Scientist: The starting design is a nanobody against a lipoate–protein ligase from the TACK group of archaea, possibly just one domain of it.

Target: MSKTGFSIHKARKGLIKCRVEYDPSRKIILKVDITGDFFLYPEDSLSVLMDRLKGVSIDRNEIAKVIRDVFNEYKVSHPGIEIDDFVKVIYESTLGEVDA

Starting nanobody: DVQLVESGGGLVQAGGSLGLSCAASGTISRHSSMGWYRQAPGKQREMVATSINGDSPDYADSAKGRFTISRDNAKNTVYLQMNSLKPEDTAVYYCNYKKFRFDATDIHYWGQGTQVTVSS

Computed backbone of the complex, before any changes:
Amino acid sequence: MSKTGFSIHKARKGLIKCRVEYDPSRKIILKVDITGDFFLYPEDSLSVLMDRLKGVSIDRNEIAKVIRDVFNEYKVSHPGIEIDDFVKVIYESTLGEVDA
Amino acid sequence: DVQLVESGGGLVQAGGSLGLSCAASGTISRHSSMGWYRQAPGKQREMVATSINGDSPDYADSAKGRFTISRDNAKNTVYLQMNSLKPEDTAVYYCNYKKFRFDATDIHYWGQGTQVTVSS
């Protein structure tokens, strides 16, 4: 049975909002939706990241690896936003329901 | 619903200090912003200081170095310590609680305001 969580995180140059659908029994990510006020280029890199996070273990290091791989492969420009900002907001979205 | 109870306003001489506090009650999201805005007569309401999730305080330029925001998440209370007050700090100070939403406009809750008057 899946659950959905929501988190926000203020990065140096932006606000990241994240919603994660996850399987708590298998501890895997099923779907990630990310929005907010930040810059990523190429623009398609965010869609690639959200797609690549499907099936990933709910683990900070595993999430970081996926983000790092996408950012390196697509040479992502992310001024004022670090990989750890995305790791934090995605992982915190898996800590339970906080949709208010 | 969220309700905000402010305290600490008053009259103070220039160079003096005041502390404001604001307790939030009701359904409190852990993903929220609390802070202080102010409005002087004839001016627009402006941000003074905010704190998201009790972290990373953000200050208006006019407040940097003189004002300190702090937040007690266990009590859902935000504080504003104001030092080296100037007459231009005279305003009604409003506590603000902002609830973030993913697919909708964020929701703001406001206190009734507390008057701070700085005499020269």
């Amino acid at each position: 049975m899946s659950k959905t969580g929501f988190s926000i995180h203020k990065a140096r140059k932006g606000l990241i909002k994240c919603r994660v659908e996850y399987d708590p029994s298998r501890k895997i990510i099923l779907k990630v939706d990310i929005t907010g006020d930040f810059f990523l280029y190429p623009e398609d890199s965010l869609s690639v990241l959200m797609d690549r996070l499907k099936g990933v273990s709910i683990d900070r290091n595993e999430i970081a690896k996926v983000i790092r791989d996408v950012f390196n492969e697509y040479k992502v420009s992310h001024p004022g936003i670090e990989i750890d900002d995305f790791v934090k907001v995605i992982y915190e979205s898996t800590l339970g329901e906080v949709d208010a | 619903d969220v309700q905000l109870v402010e305290s600490g306003g008053g009259l103070v001489q220039a160079g003096g200090s005041l502390g404001l506090s604001c307790a939030a009650s009701g359904t409190i999201s852990r993903h929220s912003s609390m802070g202080w805005y102010r409005q002087a007569p004839g001016k627009q309401r402006e941000m003074v200081a905010t704190s998201i999730n009790g972290d990373s305080p953000d200050y208006a330029d006019s407040a940097k170095g003189r004002f300190t925001i702090s937040r007690d998440n266990a009590k859902n209370t935000v504080y504003l310590q104001m030092n080296s007050l100037k007459p231009e700090d005279t305003a009604v100070y409003y506590c603000n609680y902002k609830k973030f939403r993913f697919d909708a406009t964020d929701i703001h809750y406001w206190g009734q305001g507390t008057q701070v008057t700085v005499s020269s």

How does it sit?

Colleague: Every structure and outcome here is inferred by computation, not measured. Numbering is sequential along each chain, with no antibody scheme. The binder lies mainly against the target's strands. In CDR1, H31 covers target F6, S7 and I8, and in CDR2, I52 meets target K10. CDR3 lays F100 and F102 on the sheet, with D103 and D106 forming salt bridges to target R19 and K17.

Scientist: The first trial is F100→L. That binder ring rests on target F6, I8 and L15. Is the mutation enhancing, neutral or detrimental?

Colleague: Detrimental to predicted affinity. Leucine keeps only I8. It is still hydrophobic, but probably too small to span the patch.

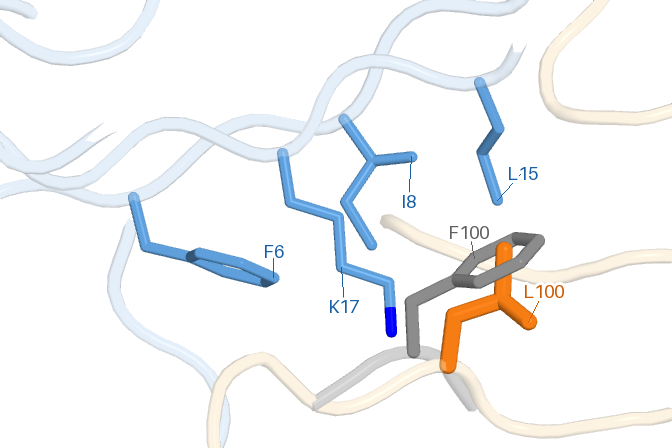
F100→L beside target F6, I8, L15 and K17, with the old side chain gray, the new one orange and target residues blue. Throughout, dashed lines are the polar contacts of just the one model drawn; the discussion ignores those that don't recur across predictions.

Scientist: Does F100→Y, over those same three residues, damage the interface?

Colleague: No, predicted binding holds about level. Tyrosine keeps all three contacts, suggesting that the ring does the work and the hydroxyl is tolerated. The starting design stays.

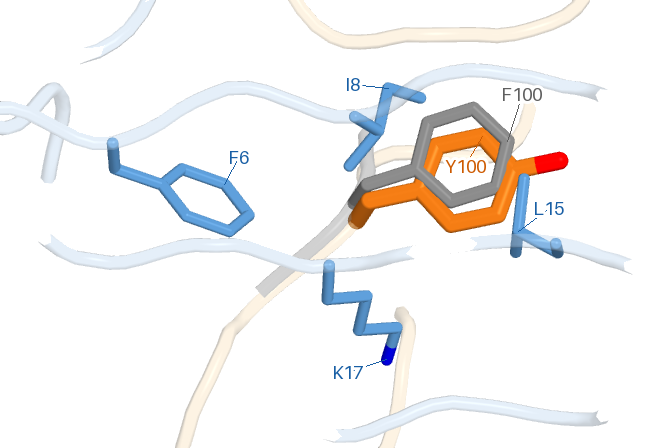
F100→Y with target F6, I8, L15 and K17.

Scientist: Next come R30→Y and F102→D. Binder R30 grazes target E92, L95 and V98, while F102 lies against F6, K17, C18, R19, D33 and T35. Gain or loss?

Colleague: Seemingly a large loss, with no reliable pose predicted. Aspartate would put a charge near target D33 and leave the ring's space unfilled, though R30→Y may contribute.

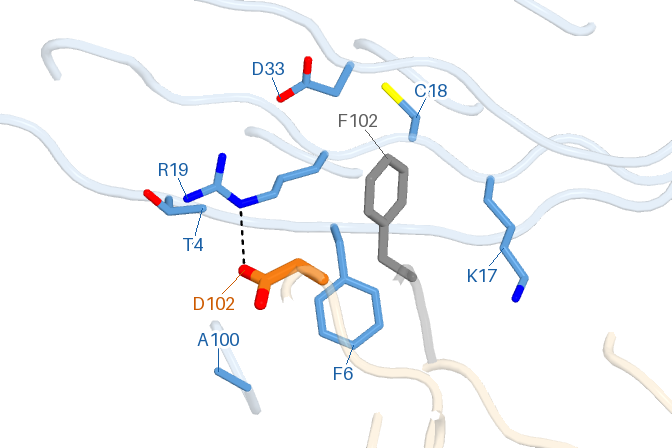
F102→D among target F6, K17, C18, R19 and D33.

Scientist: How would you classify D106→Q, at the binder's salt bridge to target K17?

Colleague: As detrimental in the prediction. Glutamine only brushes K17, although binder I52 picks up target I8. A neutral amide probably cannot replace the carboxylate's attraction to lysine.

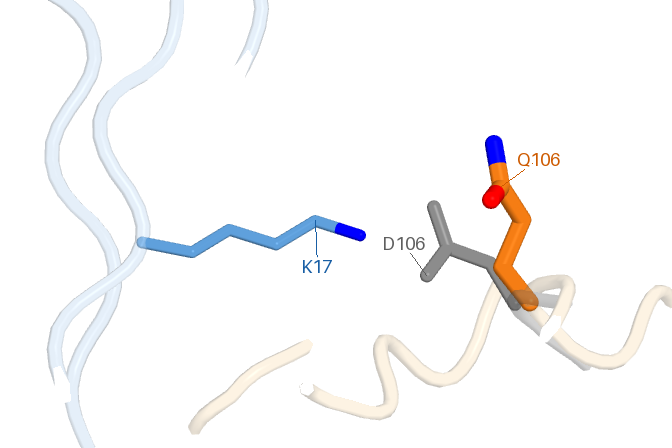
D106→Q with target K17.

Scientist: Take I52→L, R101→H and D106→Y together. Binder I52 touches target K10, R101 hydrogen-bonds to K17 through its backbone, and D106 pairs with K17. Is the interface harmed?

Colleague: Yes, predicted binding suffers badly, and no convincing pose emerges. Removing the acid again is a plausible cause, but the three effects cannot be separated.

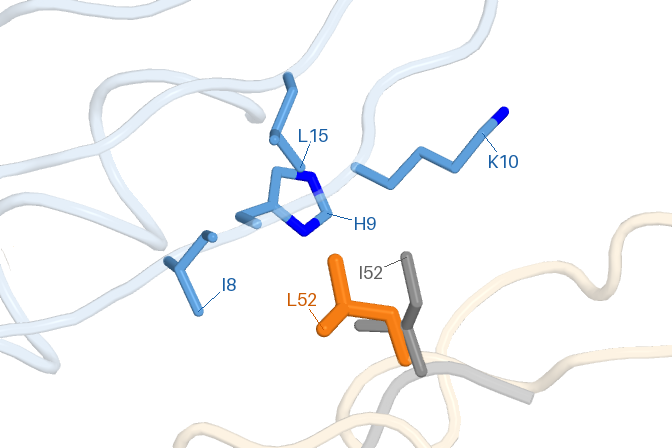
I52→L near target I8, H9, K10 and L15.

Scientist: Binder H31 sits on target F6, S7 and I8 and hydrogen-bonds to S7. Is H31→V a gain or a loss?

Colleague: A predicted gain, making this the best design so far. Valine gives up the hydrogen bond but keeps all three neighbours and adds target V98. Binder I52 also reaches target I8, and binder D55 hydrogen-bonds to target H9. A compact hydrophobic group may suit this largely nonpolar spot and let CDR2 settle closer.

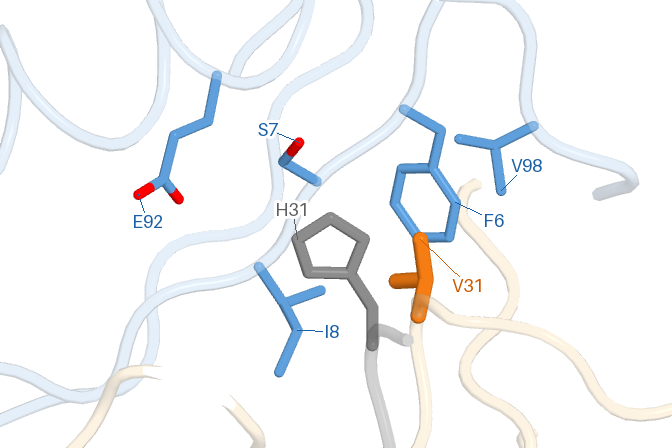
H31→V with target F6, S7, I8, E92 and V98.

Scientist: On top of V31 come S56→T and F100→Y. Binder S56 has no lasting target contact, and F100 covers target F6, I8 and L15. What is the effect?

Colleague: Enhancing, by prediction, so both are carried forward. Y100 covers the same patch, and T56 has no lasting contact either. CDR2 shifts: N53 packs against target I8 and hydrogen-bonds to its backbone, I52 trades I8 for K10, and D55 leaves H9. Tyrosine alone was neutral earlier, so threonine may help shape the loop, but it isn't isolated here.

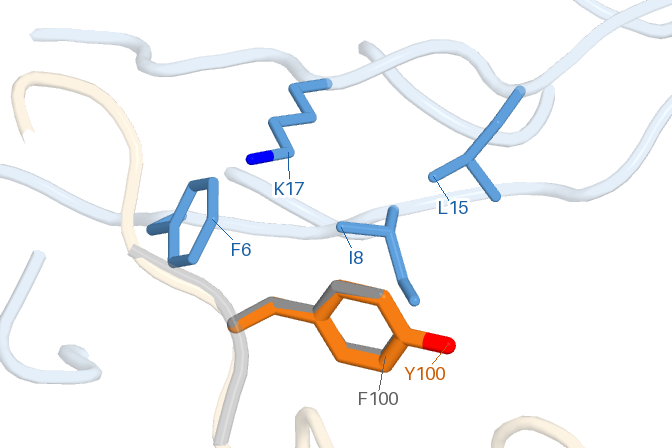
F100→Y against target F6, I8, L15 and K17.

Scientist: Now K99→Y with F102→S. Binder K99 skims target D99. F102 has its earlier neighbours plus target I34, and a backbone hydrogen bond to target A100. Does binding suffer?

Colleague: Yes, severely in the prediction. Binder Y99 only skims target D99 and A100. Serine hydrogen-bonds to target D99 but retains just F6 from the ring's site, and binder Y100 loses target L15. One polar contact probably cannot repay that much lost packing, though both mutations may matter.

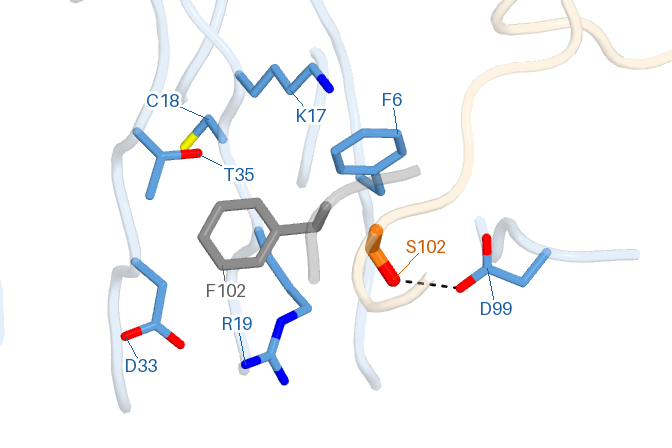
F102→S with target F6, K17, R19, D33 and D99.

Scientist: What is your view of I52→M with F102→G? Binder I52 leans on target K10, and F102 fills the site between target F6, K17 and R19.

Colleague: A heavy predicted loss, with no dependable pose. Glycine would empty that site and loosen CDR3. Methionine's share is unknown.

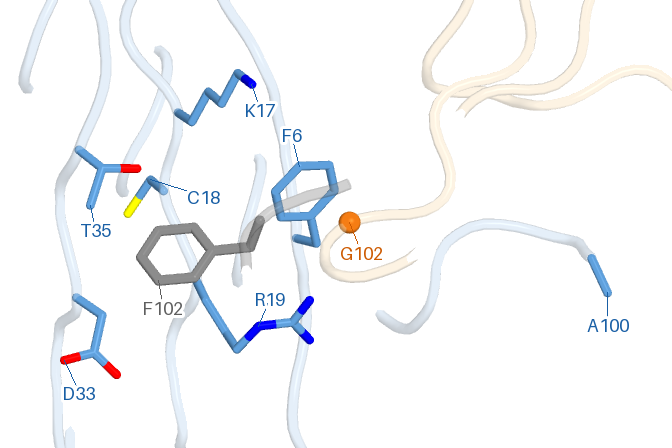
F102→G among target F6, K17, C18, R19 and T35.

Scientist: Classify N53→W, F102→H and D103→N. Binder N53 holds target I8, F102 occupies its usual site, and D103 pairs with target R19.

Colleague: Detrimental to modelled binding. Neither W53 nor N103 keeps a stable contact, and histidine touches only target F6, R19 and D33. Its smaller, polar ring may partly stand in for phenylalanine, but a backbone hydrogen bond and a salt bridge vanish too, so the cost could be shared.

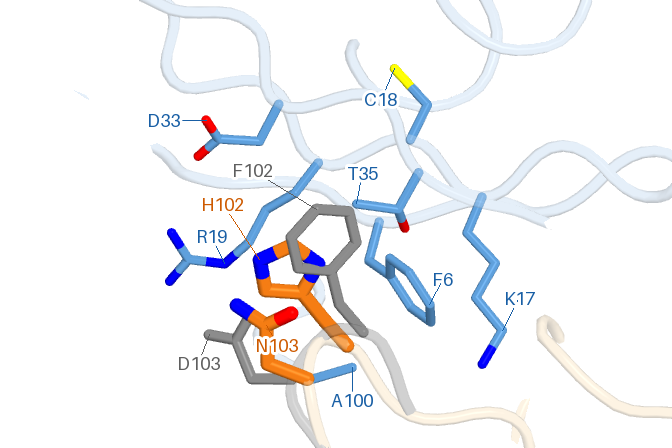
F102→H and D103→N with target F6, K17, R19 and D33.

Scientist: Would Y100→W, F102→I and D106→E hurt? These binder residues contact, respectively, the target's F6, I8 and L15 patch, the site beside C18, and K17.

Colleague: Yes, predicted binding falls sharply. Tryptophan misses L15, and glutamate fails to hold K17. Isoleucine moves to target T4, G5 and V98, with a backbone hydrogen bond to R19. The pose shifts, suggesting that matching hydrophobicity and charge is not enough when the shapes change.

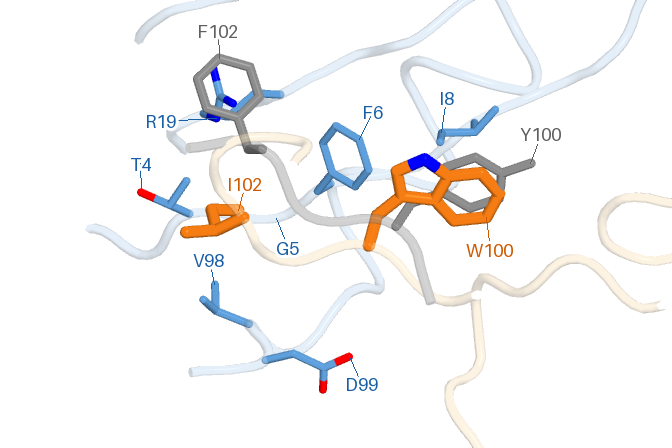
F102→I and Y100→W with target T4, G5, F6, I8, R19 and V98, the old binder laid onto the new pose.

Scientist: Next, Y100→F with R101→S. Binder Y100 covers target F6, I8 and L15, and R101's backbone bonds to target K17. Gain or loss?

Colleague: A loss, as computed. Both positions keep those contacts, so the local picture doesn't explain it. In CDR2, I52 swaps target K10 for I8, and N53 stops packing on I8. Since phenylalanine and tyrosine were level before, serine is the likelier suspect, perhaps through loop shape.

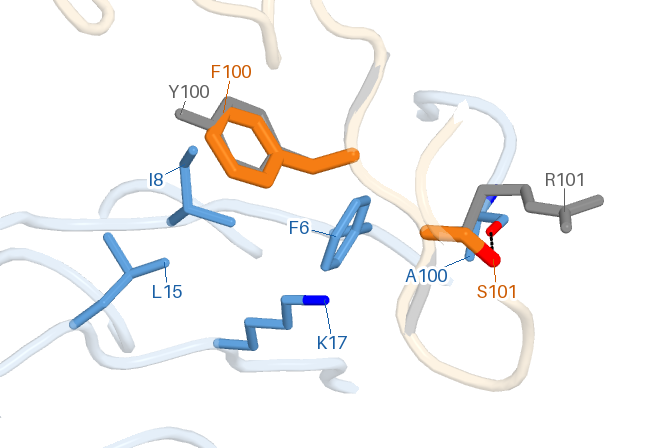
Y100→F and R101→S with target F6, I8, L15 and K17.

Scientist: And Y100→W alone, replacing the ring on target F6, I8 and L15: enhancing, neutral or detrimental?

Colleague: Predicted to be detrimental. Tryptophan keeps the patch and adds target K17, but binder N53 loses target I8, and binder R30 loses a hydrogen bond to the backbone of target G96. The bulkier ring may nudge the other loops away.

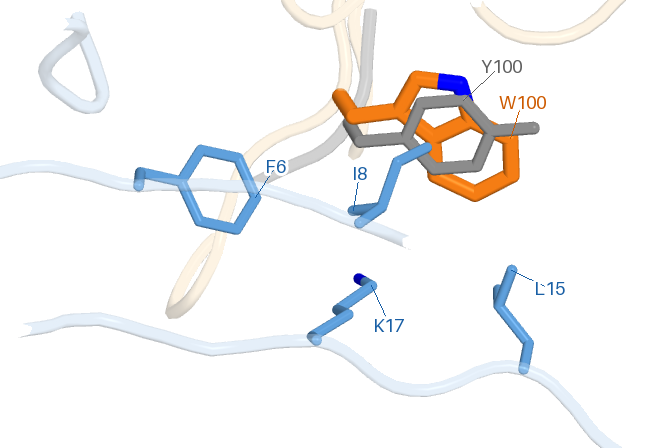
Y100→W against target F6, I8, L15 and K17.

Scientist: Does Y100→R with F102→G damage the interface? One binder ring lies over target I8 and L15, the other beside C18, and both touch F6.

Colleague: Yes, modelled binding drops steeply, leaving no trustworthy pose. Both aromatic contacts go at once, and either loss might be enough.

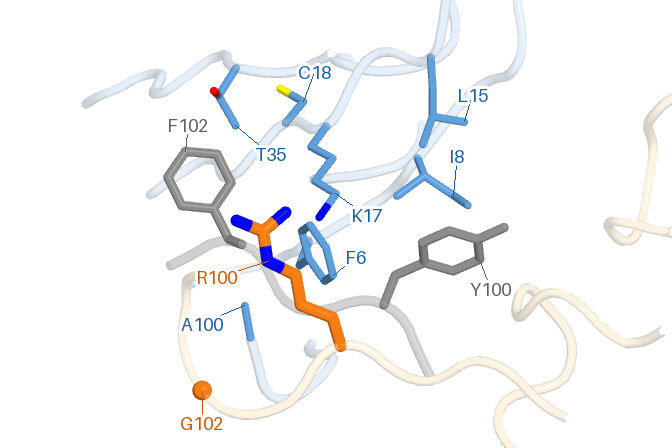
F102→G and Y100→R with target F6, I8, L15, K17 and C18, the variant laid onto the earlier design's pose.

Scientist: How about F102→Y with D106→V, changing the binder's ring beside target C18 and its salt bridge to K17?

Colleague: Seemingly a major loss, as the prediction finds no settled pose. The hydroxyl may not fit that site, but valine also removes the charge pair, so tyrosine cannot be judged separately.

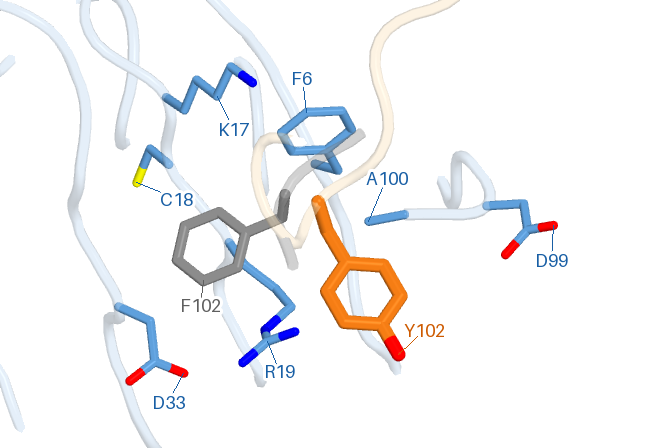
F102→Y with target F6, K17, C18, R19 and D33, the variant laid onto the earlier design's pose.

Scientist: Classify V31→L, F102→L and D106→Y. Binder V31 touches target F6, S7, I8 and V98, F102 sits between F6, K17 and R19, and D106 pairs with K17.

Colleague: Strongly detrimental in the prediction, without a credible pose. Leucine could crowd position 31 or fill the flat ring's site poorly, and the acid is gone too. None can be singled out.

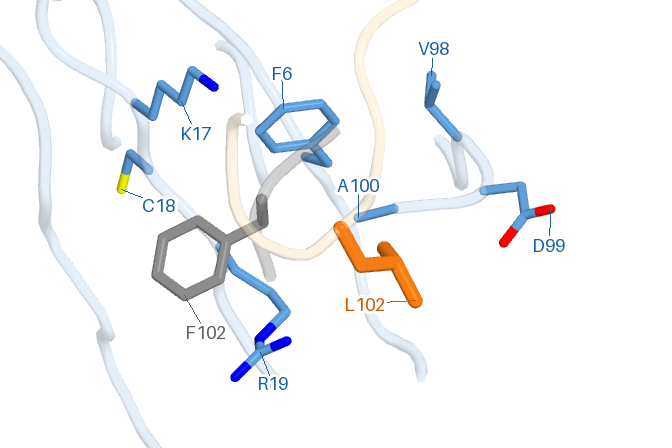
F102→L with target F6, K17, C18 and R19, the variant laid onto the earlier design's pose.

Scientist: Is Y100→R by itself harmful, where tyrosine covers target F6, I8 and L15?

Colleague: Yes, predicted binding suffers greatly, and this mutation alone leaves no reliable pose. A flexible, positive side chain probably suits neither the hydrophobic patch nor nearby target K17.

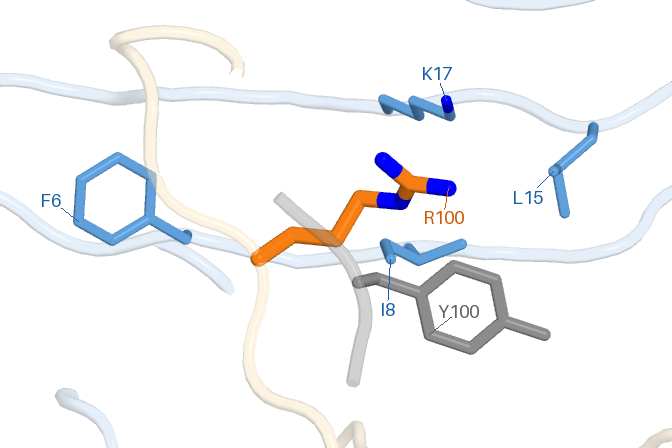
Y100→R near target F6, I8, L15 and K17.

Scientist: Now S32→N, P57→T and D58→E. None of these binder residues touches the target consistently. Gain, loss or a wash?

Colleague: A computed gain, and all three join the best design so far. N32 and T57 make no lasting contact, but E58 forms a salt bridge with target K10. Binder D55 gains one with target K88, R30 moves its hydrogen bond from the backbone of target G96 to that of F6, and V31 lets go of target V98. Glutamate's extra reach may help, as may freeing the loop from proline, but neither is isolated.

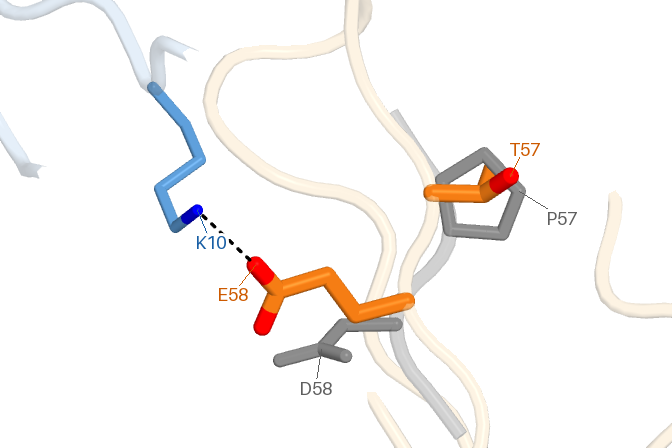
D58→E and P57→T with target K10.

Scientist: From there, what do E58→Y and F102→N do? Binder E58 pairs with target K10, and F102 contacts F6, K17, C18, R19, D33, I34 and T35.

Colleague: They are highly detrimental to predicted affinity, and no clear pose remains. Tyrosine cannot form the salt bridge, and asparagine is probably too small and polar for the ring's site. Both could contribute.

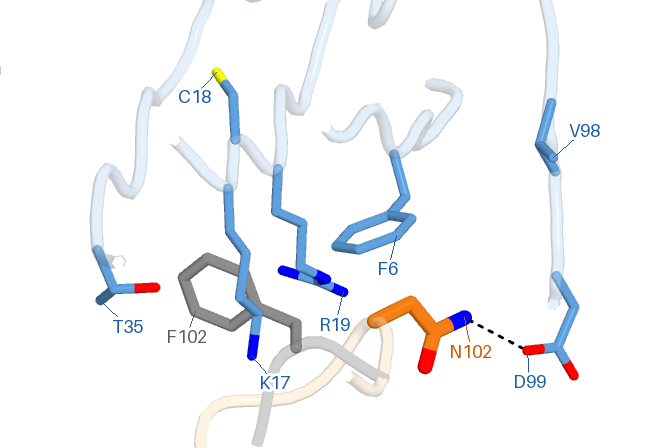
F102→N among target F6, K17, C18, R19 and T35.

Scientist: Which design comes out best overall?

Colleague: The one carrying H31→V, S32→N, S56→T, P57→T, D58→E and F100→Y. Its predicted binding is far better than the start's, and its modelled interface is confident.

Final nanobody: DVQLVESGGGLVQAGGSLGLSCAASGTISRVNSMGWYRQAPGKQREMVATSINGDTTEYADSAKGRFTISRDNAKNTVYLQMNSLKPEDTAVYYCNYKKYRFDATDIHYWGQGTQVTVSS

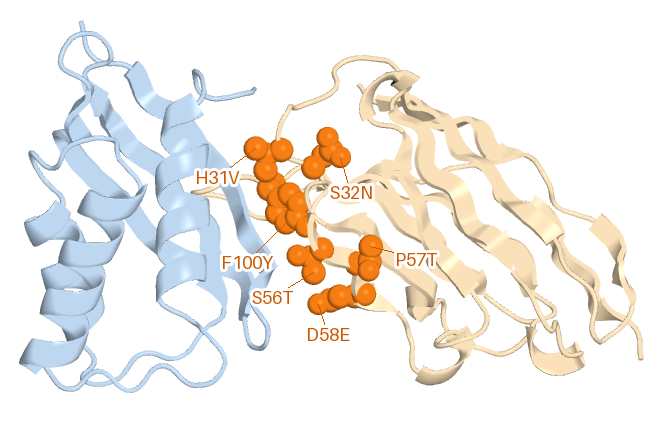
The final complex, with the target pale blue, the binder pale orange and side chains that differ from the start as orange spheres.

Scientist: So what does this target want from a binder?

Colleague: The predictions favor two aromatic rings in CDR3, flanked by acids. Binder position 100 suits phenylalanine or tyrosine over target F6, I8 and L15, while leucine, tryptophan and especially arginine fare worse. At 102 they favor phenylalanine between target F6, K17 and R19: every variant replacing it lost ground, though always alongside other mutations. Binder D106 should stay paired with target K17 and, on weaker evidence, D103 with R19, while R101 keeps its backbone bond to K17.

In CDR1, they favor a compact valine at 31 against target F6, S7 and I8. In the final model's CDR2, N53 hydrogen-bonds to target S7 and the backbone of I8, I52 and T56 rest on K10, and E58 and D55 pair with K10 and K88, although D55 also lies near the like-charged target E92. The predictions argue against shrinking, enlarging or charging the CDR3 rings, and against removing the acids that face the target's basic residues.